Fitting a minibinder to the surface of BolA

The site on the cell division protein BolA from Erwiniaceae posed a problem of mixed chemistry. Its helices presented tyrosines and aliphatic side chains among polar amides, while its strands placed hydrophobic groups alongside charged ones. A binder had to cover the nonpolar surface without leaving buried polar groups short of partners.

The target sequence was: MKDSEIKKLLITSLPLEKVYVSSDSSNYFKIIAVGKIFSKLNYVQKQQLIYKQLAKYISNNTIHAISIKTYTPEEWSSNKEIGNF

The starting minibinder, 75 residues long, was: QNEAERAGETPPLKSEEDLRIFRIALKADVLVSRRDGEMTRDEIRQFRDYLRRSAEAVGSEEALRYAEKIERMLQ

Modelled complex:
């Protein structure tokens, strides 16, 4: 599964301001999602909101592993952990 | 406190498949956090509490043992 397909799925499914997806050759995906929606959610709720959109691909082994980091727009503007973007 | 009460209000997962997906998604996240970034102790506690509640609701001994492993990591 391509990084761009995951990005499109998340952007079309959720009211997110920004989505960044990267991967390696072993189908390990790193996802950074920025959205105001995260400001009212706890850690588990943030993770569930993202991975639920990908549940089918996790279940059928198209996605081997994911790492999900979420930020509000305020946190994002203050955070300098942007890796490949 | 209030954050714990909010975590306790999230409905537990209701199937083994949902539990498996939750464990796979967040297992990688937990491991990465320990190596490259930090989950706060409160975030780790929220994960463990939800996993334990969900494992009990489904009757999954495997997921319950995983929750106990996370709990030992909090010590």

All structures and binding changes described here were computed, not measured. Each variant was made from the best design so far, called the reference, and compared with it. Residues belong to the binder unless assigned to the target.

Initially, helix 2 of the binder lay against target V44, Y51, A55 and I58 and formed a hydrogen bond to target Y43. Helix 3 met target Y43, V44 and Q48.

1. Predicted affinity for the A28->G, Q46->E variant went down. A28 had only grazed target A65 and I66, and Q46 had been similarly marginal at target Y43 and V44. The variant could not be placed reliably on BolA. Glycine may have loosened helix 2, but such light contacts did not explain the loss.

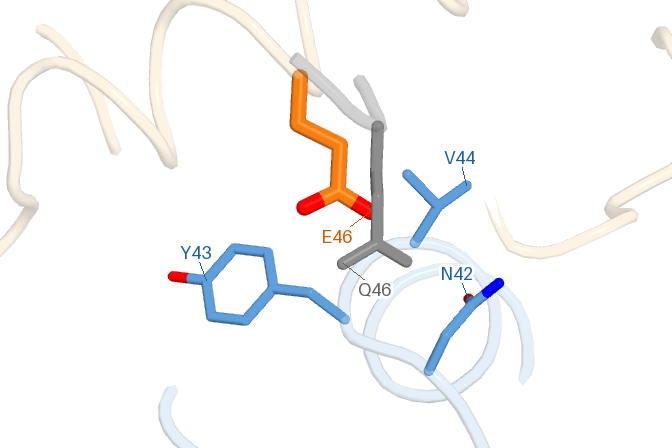
Q46->E beside target N42, Y43 and V44, with the old side chain gray, the new one orange and target residues blue. Throughout, dashed lines are the polar contacts of just the one model drawn; the discussion ignores those that don't recur across predictions.

2. For the A7->H, Y50->Q variant, computed binding affinity declined sharply. A7 had merely brushed target N42, whereas Y50 had rested on target V44 and hydrogen-bonded to target Q48. No dependable complex emerged. Glutamine can form hydrogen bonds but lacks a broad ring, so lost packing was a plausible cause.

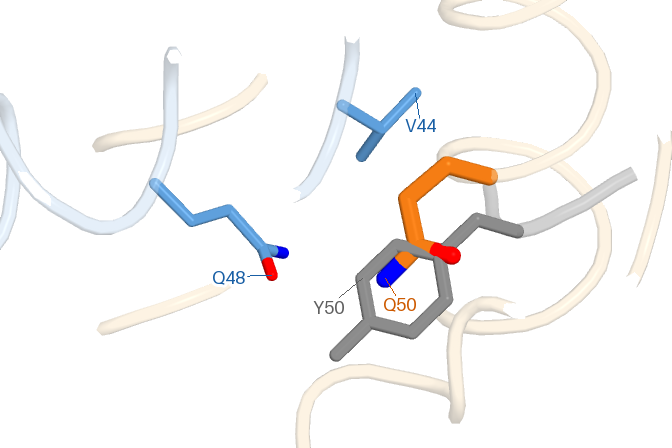
Y50->Q with target V44 and Q48.

3. The L13->W, E17->D, I24->T, E43->D variant was expected to bind far less tightly than the reference. I24 had packed against target I58 and E43 against target Y43, while L13 and E17 had made little or no contact. The new binding geometry was uncertain. Shorter side chains at 24 and 43 may have fallen short of their partners, although the bulky tryptophan could also have interfered.

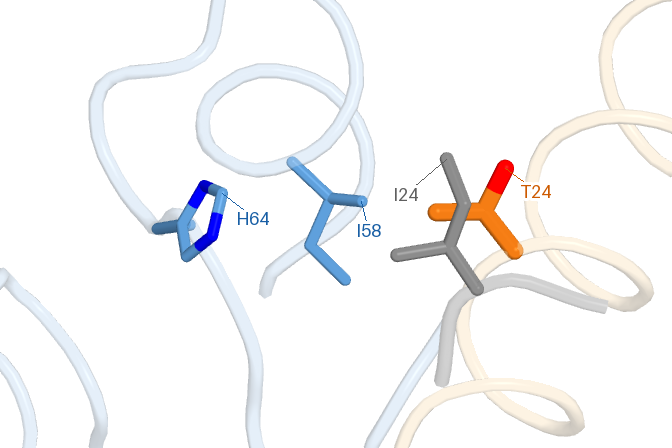
I24->T near target I58 and H64.

4. Predicted affinity for the I21->L, A25->D, L26->Y, D29->E variant fell. I21 and A25 had both lain against target Y51, L26 had skimmed target Q47, and D29 had hydrogen-bonded to target Y43. With no trustworthy placement to inspect, one suspect was the aspartate at 25, since a carboxylate is costly to bury against an aromatic ring.

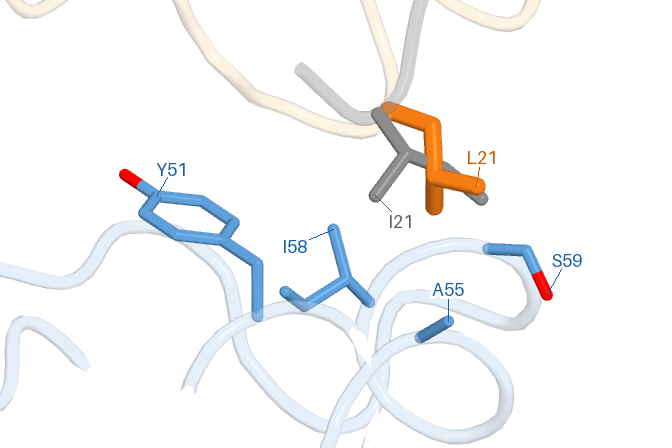
I21->L among target Y51, A55, I58 and S59.

5. For the R20->T, I21->Y, D29->I variant, modelled affinity declined. R20 had lightly touched target S59, and I21 had fitted against target Y51 and A55. Tyrosine may have been too large there, and isoleucine could not reproduce the hydrogen bond from D29 to target Y43. The variant's own contacts remained unresolved.

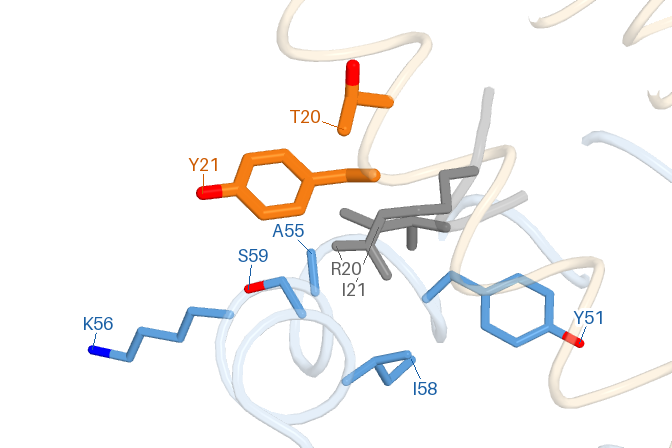
I21->Y and R20->T beside target Y51, A55, I58 and S59.

6. The A25->S, A28->L variant was predicted to bind less tightly than the reference. A25 had set its methyl group against target Y51, and A28 had sat at the edge of target A65 and I66. No clear binding mode resulted. Added polarity at 25 or added bulk at 28 could have hindered the approach of helix 2.

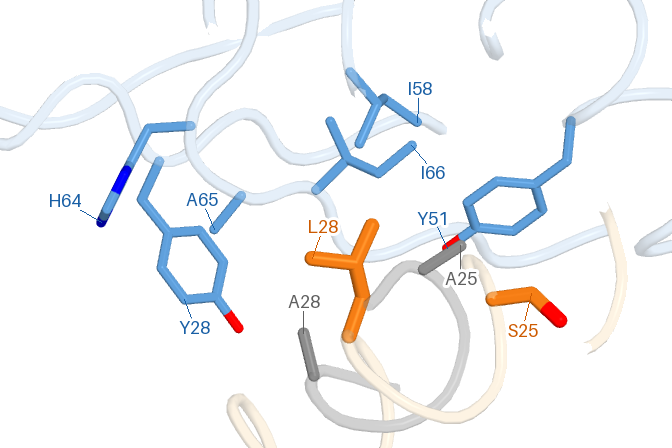
A28->L and A25->S with target Y51, I58, A65 and I66.

7. Predicted affinity for the M39->I, Y50->H variant dropped. M39 had made only glancing contact with target Y43, which made the loss of Y50 from target V44 and Q48 the likelier cause, although the new complex was poorly defined. Histidine, like glutamine earlier, offered less surface and reach than tyrosine. The starting design remained the reference.

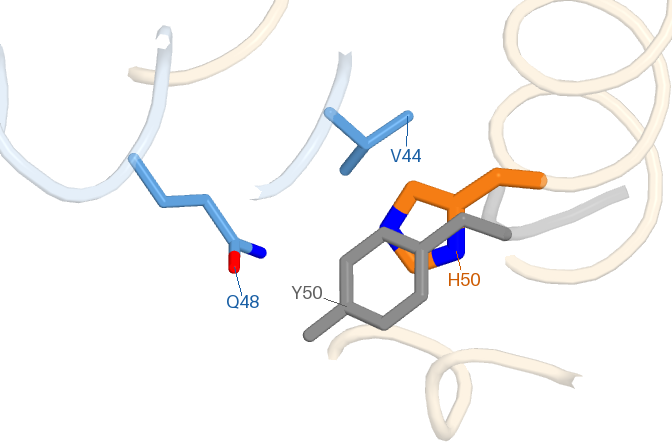
Y50->H beside target V44 and Q48.

8. For the F22->L, I24->K, E43->Q, F47->M variant, computed affinity improved greatly, and it became the reference. K24 kept the packing on target I58 and added a hydrogen bond to the backbone of target S59, a dual role suited to a hydrocarbon chain ending in an amine. Where F47 had met only target Y43, flexible M47 also reached target V44 and Q47. Q43 stayed on target Y43. L22 held target Y51 but gave up target V44, and I21 left target Y51. The gains at 24 and 47 probably outweighed these losses, though neither was tested alone.

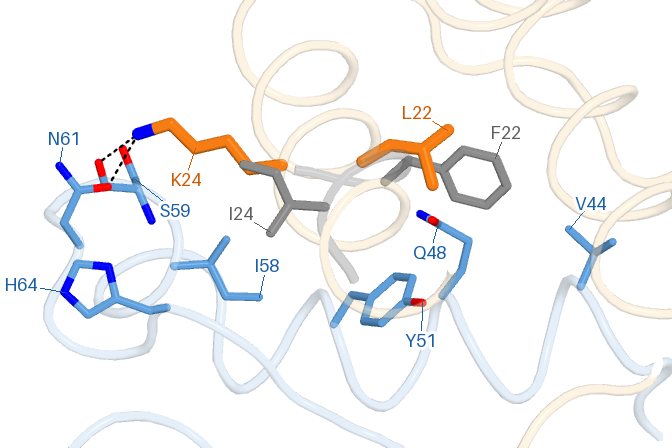
I24->K and F22->L with target V44, Y51, I58 and S59.

9. The R20->D, M47->G variant was expected to bind much more weakly than the new reference. R20 had by then formed a hydrogen bond to target S59, and M47 had spanned target Y43, V44 and Q47. The variant found no convincing position. Glycine removed the packing side chain and may have destabilized helix 3, while aspartate shortened position 20 and reversed its charge.

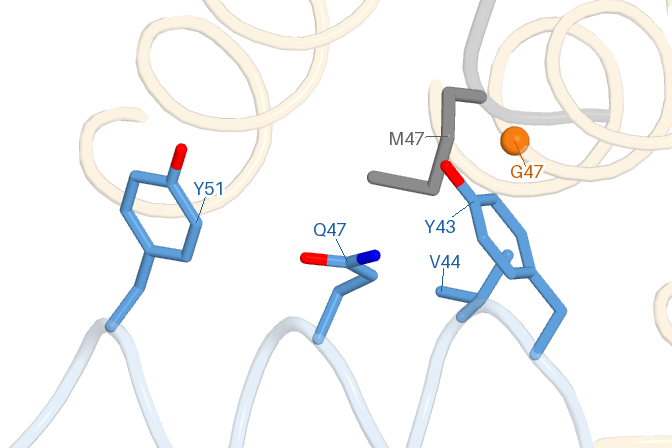
M47->G near target Y43, V44, Q47 and Y51.

10. Predicted affinity for the K24->I, M47->F variant fell steeply. Restoring these starting residues removed both the amine available to the backbone of target S59 and the pliable chain beside target Y43, V44 and Q47, and the complex became uncertain. This supported the importance of the pair in variant 8 without separating their contributions.

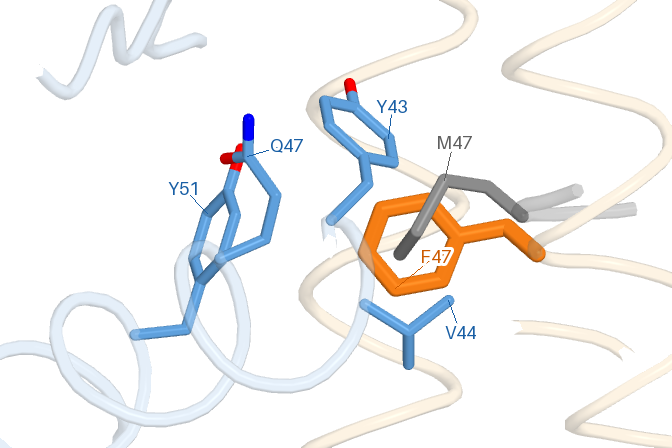
M47->F beside target Y43, V44, Q47 and Y51.

11. For the Q43->R, M47->F, Y50->K variant, modelled affinity declined markedly. The replaced residues had formed the face of helix 3 that covered target Y43, V44, Q47 and Q48. New contacts could not be assigned, but two positive charges and a rigid ring probably made a poor substitute for that neutral, adaptable surface.

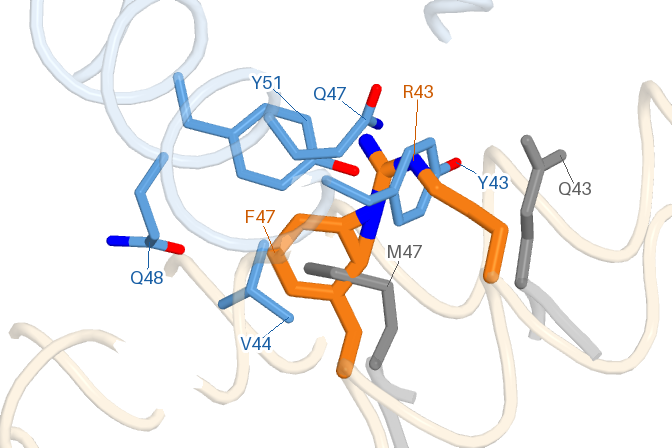
M47->F and Q43->R, overlaid on the reference pose, with target Y43, V44 and Q47.

12. The D29->A, V32->I, E38->D variant was predicted to bind more tightly than the reference and replaced it. V32 had scarcely reached target A65, whereas the larger I32 packed against target Y28, K30, I66 and S67. D38 retained the salt bridge to target K30, lost the one to target K69 and gained a hydrogen bond to target S67. A29 surrendered the hydrogen bond that D29 had by then made to target Y51, while unchanged L31 settled onto target Y28, H64 and A65. Fuller coverage of the target's strands was the likely benefit of the combination.

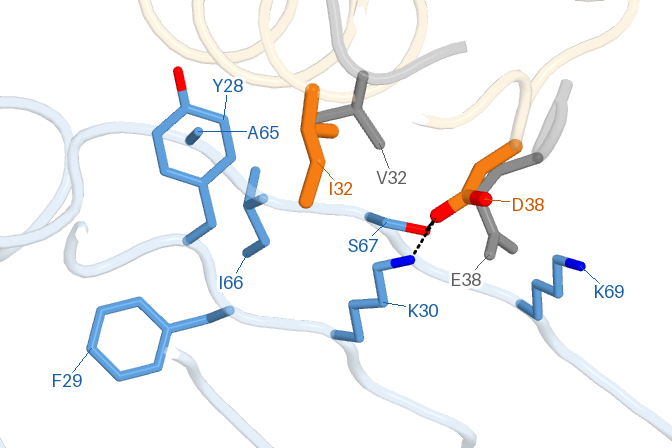
V32->I and E38->D among target Y28, K30, I66, S67 and K69.

13. Predicted affinity for the A29->K, L31->F, R35->Y, D38->N variant went down substantially. R35 had formed a salt bridge with target D24, as had D38 with target K30, and neutral replacements could sustain neither. Larger side chains at 29 and 31 may also have crowded target I66 and Y28. Without a reliable bound structure, these effects could not be distinguished.

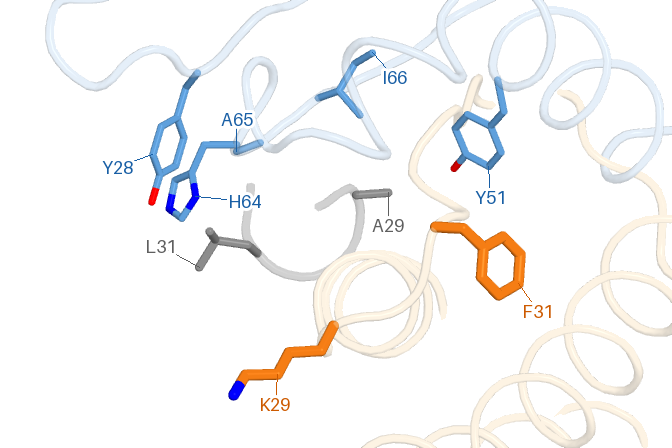
L31->F and A29->K, superimposed on the reference pose, with target Y28, Y51, H64 and I66.

14. For the L22->F, A28->G variant, computed affinity improved, and both substitutions were carried forward. F22 kept target Y51 and added packing on target Q48. G28 made only faint contact, losing the packing of A28 on target A65 and its backbone hydrogen bond with target I66, and L31 left target H64 and A65. In exchange, I21 gained target I58 and S59, and K24 bonded to the backbone of target I58. Helix 2 may have settled more favorably against the target's helices. Since A28->G had also appeared in the weaker variant 1, its effect probably depended on context or was outweighed by its partner.

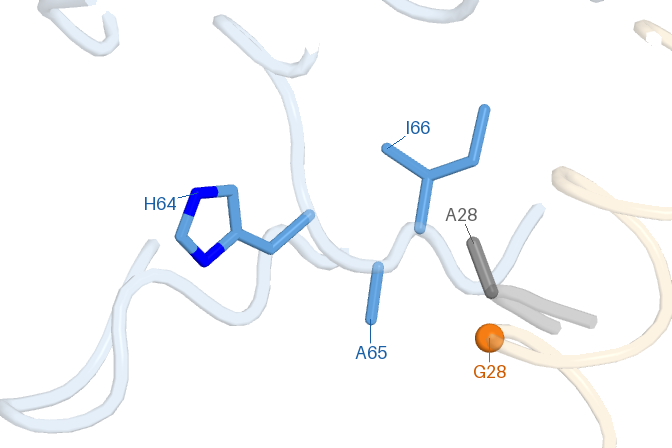
A28->G beside target H64, A65 and I66.

15. The L13->I, A25->M, A29->T variant was expected to bind less tightly than the reference. M25 added target I66 to its existing partners, T29 hydrogen-bonded to that residue's backbone, and I13 remained peripheral. However, F22 lost target Q48 and M47 lost target Y51. The larger residues may have gained local contacts by displacing better ones elsewhere.

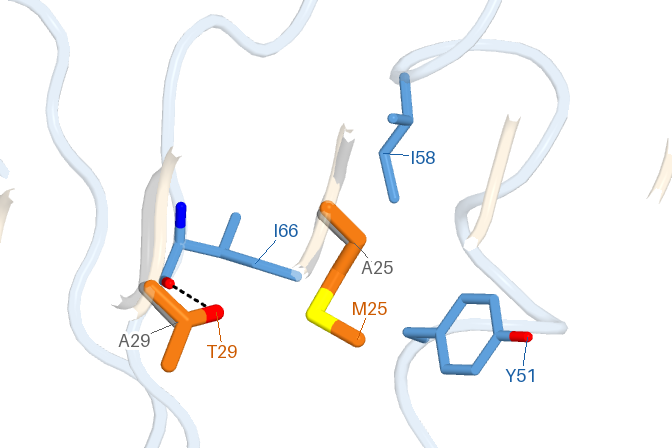
A25->M and A29->T with target Y51, I58 and I66.

16. Predicted affinity for the T10->L, L26->I, Q43->V variant dropped sharply. T10 had hydrogen-bonded to target N42 and leaned on target Q45, Q43 had covered target Y43, and L26 had just reached target Y51. The variant's placement was doubtful. Leucine lacked the threonine hydroxyl, and the two beta-branched replacements may have strained their helices.

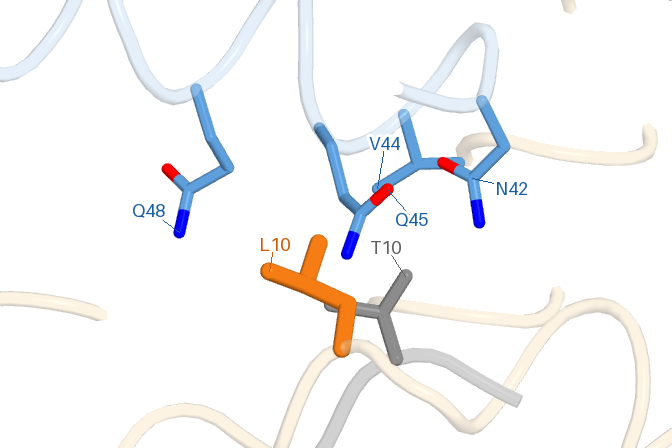
T10->L, laid over the reference pose, near target N42, V44 and Q45.

17. For the I21->Y, F22->S, A29->M variant, modelled affinity declined greatly. Y21 gained a hydrogen bond to target Q48, and both Y21 and M29 packed on target Y51. Yet S22 retained almost none of the phenylalanine's contact, and the hydrogen bonds from R20 to target S59 and from K24 to the backbone of target I58 disappeared. The new contacts apparently could not compensate.

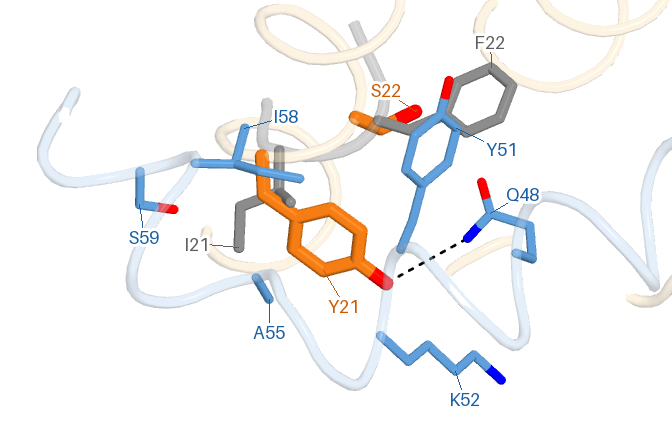
I21->Y and F22->S among target Q48, Y51, A55 and I58.

18. The T10->S, M39->L, M47->R variant was predicted to bind far less tightly than the reference. R47 formed hydrogen bonds to target Q47 and Y51 but abandoned target V44. S10 kept the bond to target N42 without packing on target Q45, and L39 largely withdrew from target Y43. I21, A25 and L31 also lost packing. The added hydrogen bonds probably failed to repay the poorer fit and the partial burial of a charge.

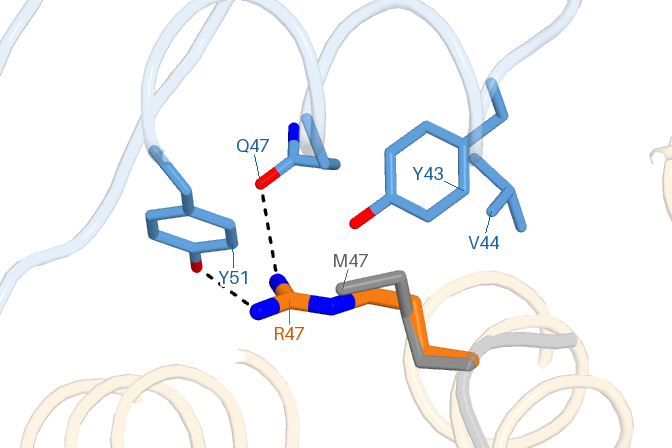
M47->R with target Y43, V44, Q47 and Y51.

19. Predicted affinity for the L26->V, D38->V, Q46->L variant fell steeply. V38 still touched target K69 but lost the salt bridge to target K30 and the hydrogen bond to target S67. V26 made no lasting contact, and A25 left target I58. Although L46 gained packing on target Y43, removal of the carboxylate at 38 seemed the larger effect.

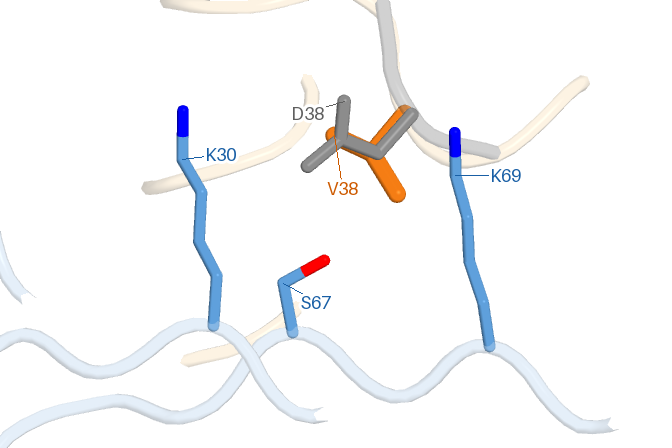
D38->V beside target K30, S67 and K69.

The best design was variant 14, which had a confidently modelled interface and was predicted to bind far more tightly than the start. It carried I24->K, A28->G, D29->A, V32->I, E38->D, E43->Q and F47->M, with position 22 restored to phenylalanine.

Its sequence was: QNEAERAGETPPLKSEEDLRIFRKALKGAVLISRRDGDMTRDQIRQMRDYLRRSAEAVGSEEALRYAEKIERMLQ

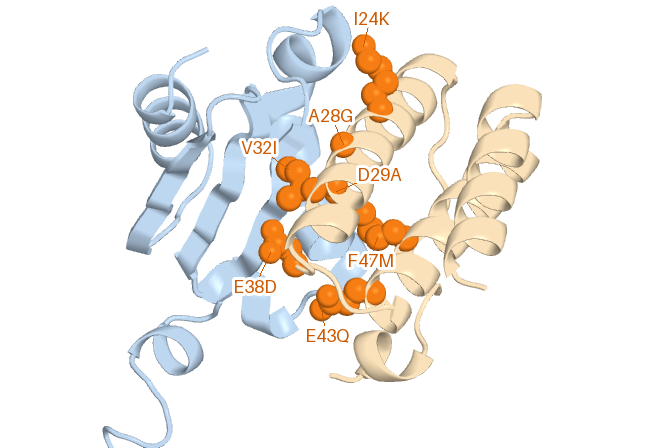
The whole final complex, with BolA pale blue, the binder pale orange and side chains that differ from the start shown as orange spheres.

Because substitutions always came in groups, preferences at single positions remained inferences. Against the target's helices, the predictions favored neutral packing: glutamine at 43 and methionine at 39 on target Y43, flexible methionine at 47 across target Y43, V44, Q47 and Y51, and tyrosine at 50 on target V44 and Q48. Along helix 2, they favored isoleucine at 21, a large hydrophobic residue at 22 and small residues at 25, 28 and 29. K24 combined packing on target I58 with hydrogen bonds to the nearby target backbone, while R20 and T10 supplied polar anchors at target S59 and N42.

On the target's strands, the predictions favored aliphatic residues at 31 and 32 over target Y28, bordered by complementary charges: R35 for target D24, and D36 and D38 for target K30. They disfavored combinations that neutralized 35 or 38, enlarged 25 or 29, replaced Y50, or exchanged M47 for glycine, phenylalanine or arginine. Extra hydrogen bonds brought no predicted benefit when they came with a poorer fit across the rest of the interface.